Designing a minibinder against an mRNA interferase

The target is an mRNA interferase from Bacteroidota, or possibly one domain of it.

Target sequence: MTQKYEVWLADLDPQYGTEPGKIRPVVIVQSNLINGKIKSTMVCPITTKILSRTNVMRLRLASGAAGLDQESEILISQVRAIDNLRLVKKLGTISTANRQLLDENLKIVLDLG

Starting binder sequence: GKRVYSPEEVEEIRRRVRRRARRVFDRMGSEEEKRAFARFIRRHYRILARRHKNPAEILLSIEEVLKAIEESMNQ

Nothing here was measured: all structures and outcomes are computed predictions.

If we make I47A+E64S+A68E in the starting binder, do we lose predicted affinity? No, we gain it, and this candidate becomes the incumbent, the best design so far. In the binder's second helix, Ala47 only grazes the target's Glu104 and Ile108, where isoleucine rested firmly. In the third helix, Ser64 trades glutamate's salt bridge with target Arg53 for a hydrogen bond to target Asn55, and Glu68 just reaches target Met57. Smaller side chains may let the helices settle better, but no single change can be credited.

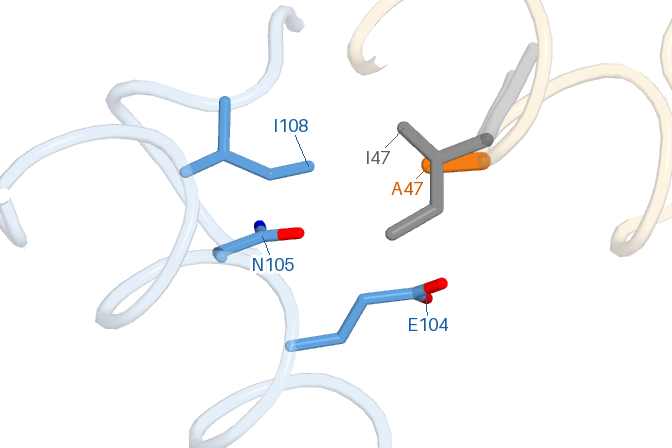
I47A beside target Glu104, Asn105 and Ile108, with the old side chain gray, the new one orange and the target's residues blue. Throughout, dashed lines are the polar contacts of just the one model drawn; a bond that most other predictions lack is treated as absent in the text.

Does R43F+L60F give the target a stronger predicted partner than the incumbent? No, a weaker one. The binder's Arg43, in the second helix, lies against target Ile108, forms a salt bridge with Asp111 and hydrogen-bonds to the backbone of Leu112. Phenylalanine touches Ile108 and Gly113 but can make neither polar interaction, which probably explains the loss. In the third helix, Phe60 leans on target Arg53 as leucine does.

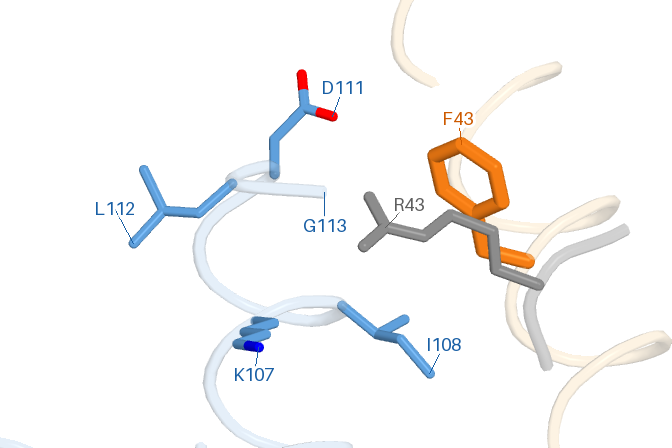
R43F with target Ile108, Asp111, Leu112 and Gly113.

Does R43M+R51Q+E68F leave modelled binding better or worse? Far worse, with no reliable placement of the binder on the target. Besides Arg43, this removes the binder's Arg51, which touches target Leu101, pairs with Glu104 and hydrogen-bonds to Asn105. Losing positive charges that face acidic residues is a plausible cause, though the bulky Phe68 may contribute.

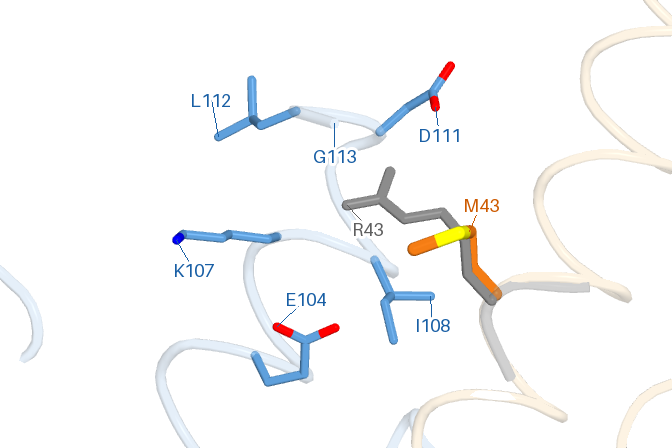
R43M with target Glu104, Ile108, Asp111 and Leu112.

Would E33Q+H44L+N54S make the binder worse or better in the prediction? Much worse, and its position becomes uncertain. Of these binder residues, only His44 in the second helix has steady contacts, with target Asn55 and Val56. A branched, nonpolar leucine may fit poorly there, although effects from Gln33 or the loop residue Ser54 cannot be excluded.

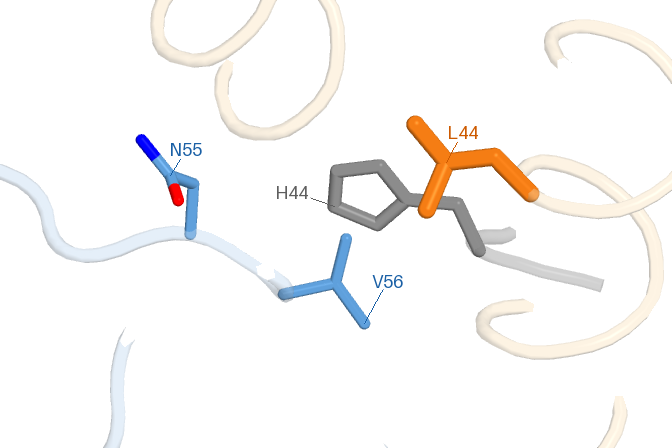
H44L beside target Asn55 and Val56.

With R43Y+L60F+V65I, do we lose predicted affinity? Yes, it falls sharply, and no dependable complex emerges. Tyrosine cannot replace the charge that binder Arg43 offers target Asp111. Isoleucine also adds bulk close to the backbone of the third helix, where Val65 meets target Asn55 and Met57. Either could matter, as could Phe60.

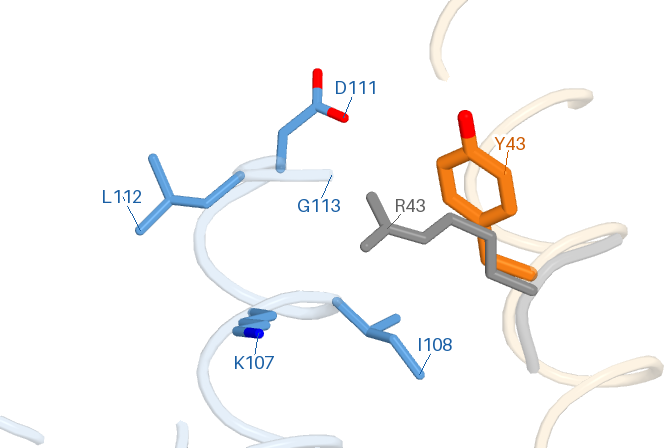
R43Y with target Ile108, Asp111, Leu112 and Gly113.

Is H52G+V65L expected to give the target a stronger partner? Yes, and it becomes the incumbent. The binder's Leu65 keeps valine's contacts with target Asn55 and Met57. Nearby, binder Ser64 now nestles against target Arg53 and hydrogen-bonds to its backbone, while binder Glu68 gains contact with target Leu51. Leucine's longer reach and its suitability for helices may seat the third helix better. Gly52 has no lasting target contact, but could help by relaxing the binder's connecting loop.

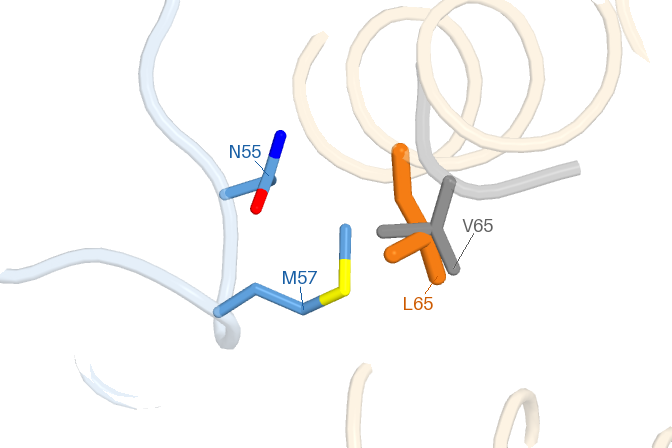
V65L beside target Asn55 and Met57.

Does V10T+F40L+H44A leave predicted binding better or worse? Better, so all these changes are carried forward. In the binder's second helix, Leu40 merely brushes target Ile108, whereas phenylalanine covered it and Val56. Ala44 still touches Val56 but gives up histidine's hydrogen bond to that backbone and its contact with Asn55. Binder Arg43 also loses its bond to target Leu112. In return, binder Leu65 reaches Val56, suggesting that less bulk lets the third helix close in. Thr10, in the first helix, makes no steady contact.

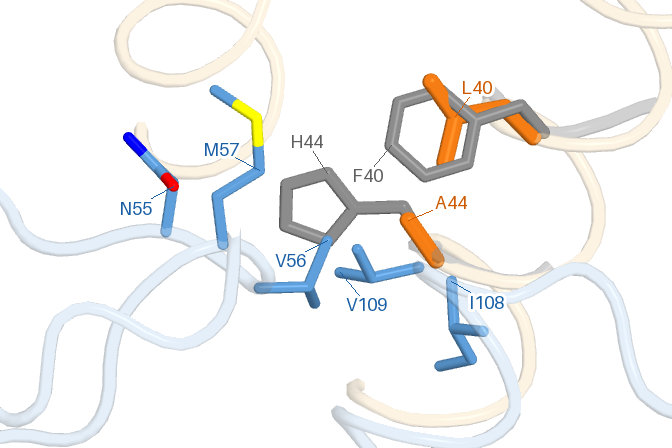
H44A and F40L with target Asn55, Val56, Met57 and Ile108.

Would R51Q+S64P+L65F make modelled binding worse or better? Far worse, leaving no trustworthy binding arrangement. In the binder, Gln51 cannot form a salt bridge with target Glu104. Pro64 lacks the hydroxyl that serine offers target Arg53 and Asn55, and may distort the helix. Phe65 may crowd the patch running from target Asn55 to Met57. Their separate effects are unknown.

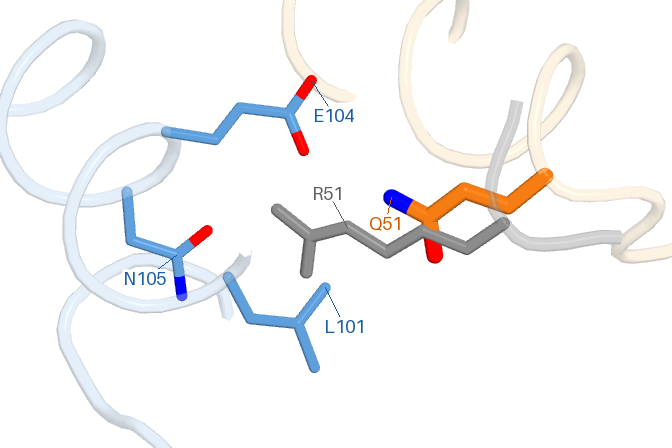
R51Q near target Leu101, Glu104 and Asn105, with the variant laid onto the earlier design's pose.

If we make L48M+K53Y, does predicted affinity drop? No, it stays about the same, and the incumbent is kept. Neither binder position 48, in the second helix, nor 53, in the following loop, holds a contact with the target before or after. Binder Arg43 regains its hydrogen bond to the backbone of target Leu112, with no clear benefit.

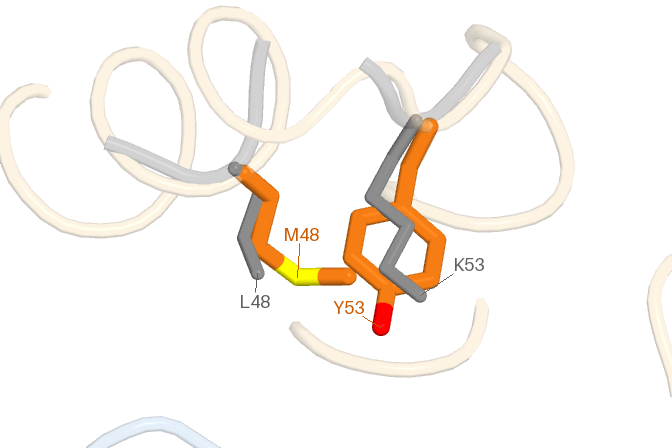
L48M and K53Y, with no target residue close enough to be drawn.

Does K2S+E33Q+L65V offer the target a stronger partner in the model? No, a weaker one. Binder positions 2 and 33 make no steady contacts in either form. The shorter Val65 still touches target Asn55 and Met57 but loses Val56, and new contacts from binder Leu48 to Val56 and binder Ser64 to Asn55 apparently do not compensate. This fits a preference for leucine at 65 without isolating it.

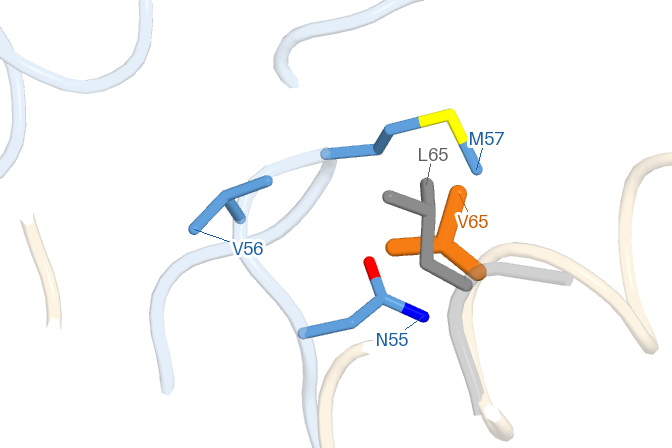
L65V beside target Asn55, Val56 and Met57.

Is binding predicted to be better or worse with M28L+E33Q? Better, and this is the new incumbent. Neither the binder's loop position 28 nor position 33 in its second helix engages the target, before or after, so the contacts do not explain the gain. E33Q also appeared in candidates that lost, a reminder that a combined result is no verdict on each change.

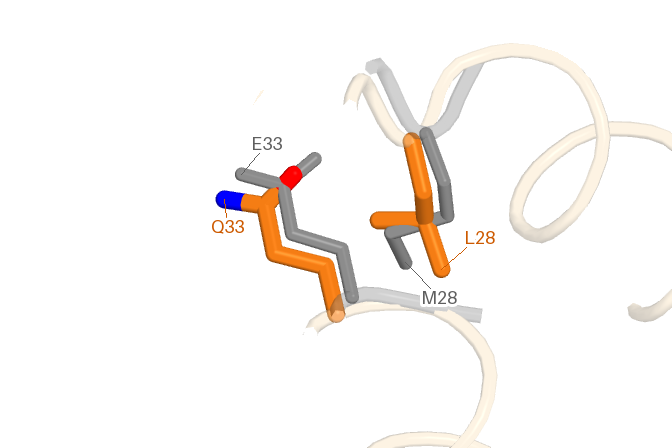
M28L and E33Q, with no target residue near enough to be shown.

Would R43M+E68D worsen or improve computed binding? It worsens it. The binder's Met43 stays against target Ile108 but loses Gly113 and the salt bridge with Asp111. In the incumbent, binder Glu68 touches target Leu51 and Met57, hydrogen-bonds to Asn55 and pairs with Arg58. The shorter aspartate keeps all of this except Leu51. Binder Ser64 adds a backbone hydrogen bond with Asn55, but the lost charge and reach seem to count for more.

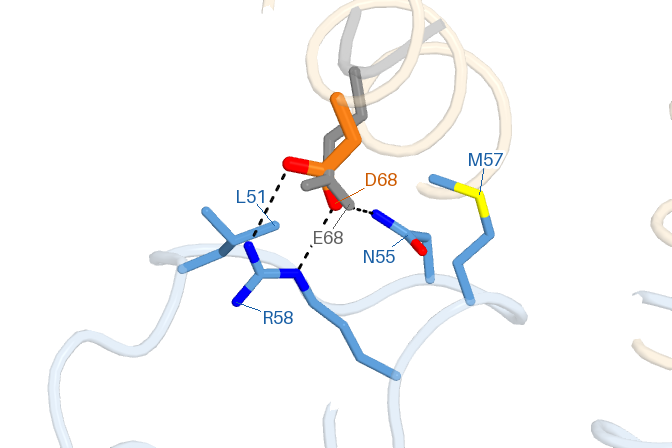
E68D with target Leu51, Asn55, Met57 and Arg58.

Does R43P+L60K+L65Q cost predicted affinity? Yes, heavily, and the binder no longer docks convincingly. Pro43 removes the binder's salt bridge to target Asp111 and may kink the second helix. Lys60 puts a positive charge beside target Arg53, and Gln65 brings a polar amide to the greasy side chains of target Val56 and Met57. Any of these could be responsible.

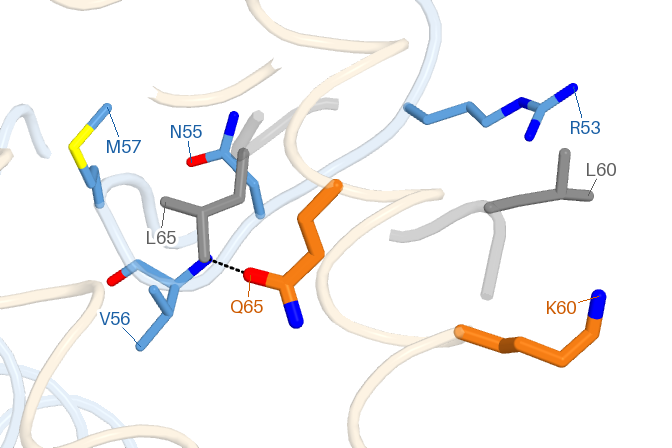
L65Q and L60K with target Arg53, Asn55, Val56 and Met57.

Should we expect Y5K+A44I+S64Q to give the target a stronger partner? No, a much weaker one. Near the binder's N-terminus, Lys5 loses tyrosine's hydrogen bond to target Arg53, and Gln64 keeps none of serine's contacts with Arg53 and Asn55. Ile44 still touches target Val56, but the unchanged binder Leu65 comes away from Asn55, Val56 and Met57. The larger side chains at 44 and 64 may prop the third helix off the surface. Binder Arg43 recovers its bond to target Leu112, to little avail.

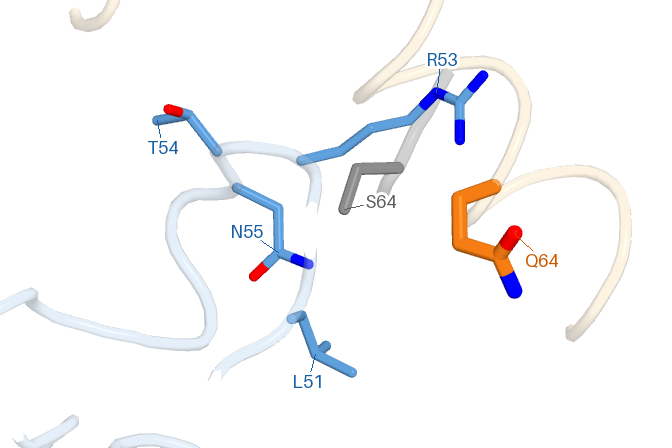
S64Q with target Leu51, Arg53, Thr54 and Asn55.

Does R43E+L60R+S64V leave predicted binding better or worse? Far worse, with no credible placement on the target. The binder's Glu43 would face target Asp111 and its Arg60 would face target Arg53, so like charges probably repel at both sites. Val64, meanwhile, has no hydroxyl to continue serine's hydrogen bonding.

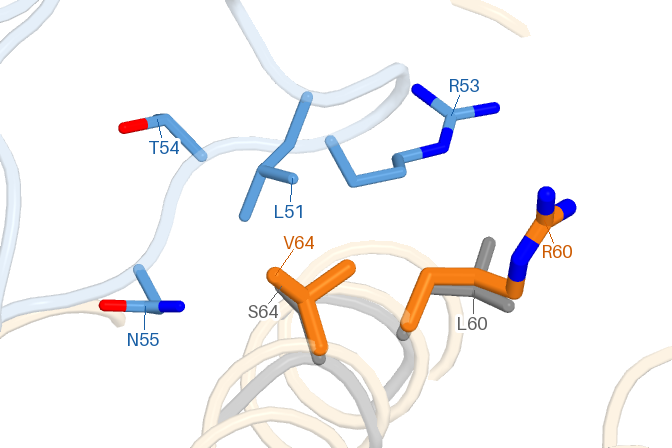
S64V and L60R with target Leu51, Arg53, Thr54 and Asn55.

Would A36K+R43L+L60E make the binder worse or better in the model? Worse, so the incumbent stands. The binder's Glu60 keeps contact with target Arg53 and adds a salt bridge to it. However, Leu43 retains only target Ile108, and Lys36, earlier in the same helix, loses alanine's faint contact with target Asp111 instead of pairing with it. The missing arginine is the likeliest cause, and it may mask any benefit from Glu60.

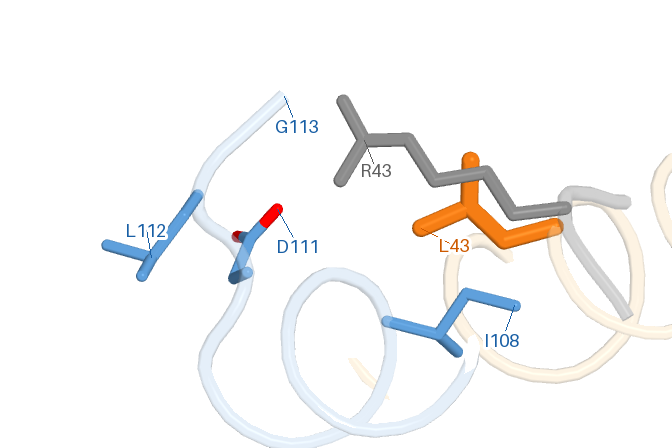
R43L with target Ile108, Asp111, Leu112 and Gly113.

The best design overall carries V10T+M28L+E33Q+F40L+H44A+I47A+H52G+E64S+V65L+A68E. It is predicted to bind far better than the starting binder, and its interface is modelled with confidence.

Final binder sequence: GKRVYSPEETEEIRRRVRRRARRVFDRLGSEEQKRAFARLIRRAYRALARRGKNPAEILLSIESLLKEIEESMNQ

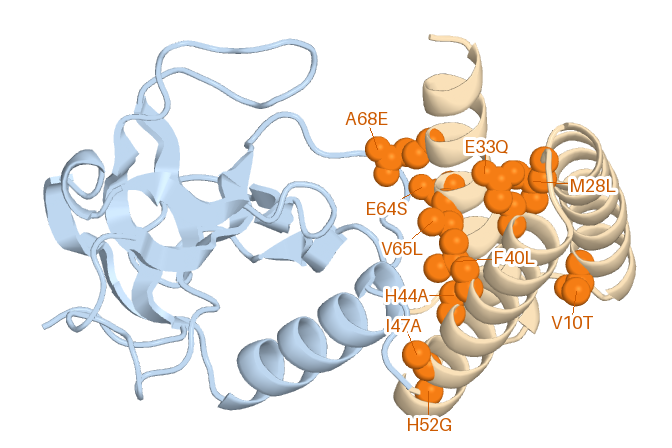
The whole final complex, with the target pale blue, the binder pale orange and the side chains that differ from the start as orange spheres.

The predictions favor a binder whose second helix presents positive charge to the target's acidic residues: Arg39 and Arg43 to Asp111, and Arg50 and Arg51 to Glu104. Arginine seems well suited because its long stem can also rest against target Ile108 or Leu101. Every candidate replacing binder Arg43 or Arg51 fares worse, though always with other changes present. Between these arginines, the favored designs have alanine at 44 and 47, facing target Val56 and Glu104, and leucine at 40.

Along the third helix, the predictions favor a close fit to the target loop from Leu51 to Met57. Small hydroxyl side chains, binder Ser61 and Ser64, bond to the backbone of target Thr54 and Arg53, with Ser64 also reaching Asn55. Binder Leu60 and Tyr5 meet Arg53, Leu65 covers Asn55, Val56 and Met57, and Glu68 is long enough to touch Leu51 while pairing with Arg58.

The modelled results argue against proline within these helices, branched side chains at 44, larger ones at 64, and aromatic or polar replacements for Leu65. They also disfavor negative charge facing target Asp111 and positive charge facing target Arg53. Since every candidate combines changes, these preferences remain inferences.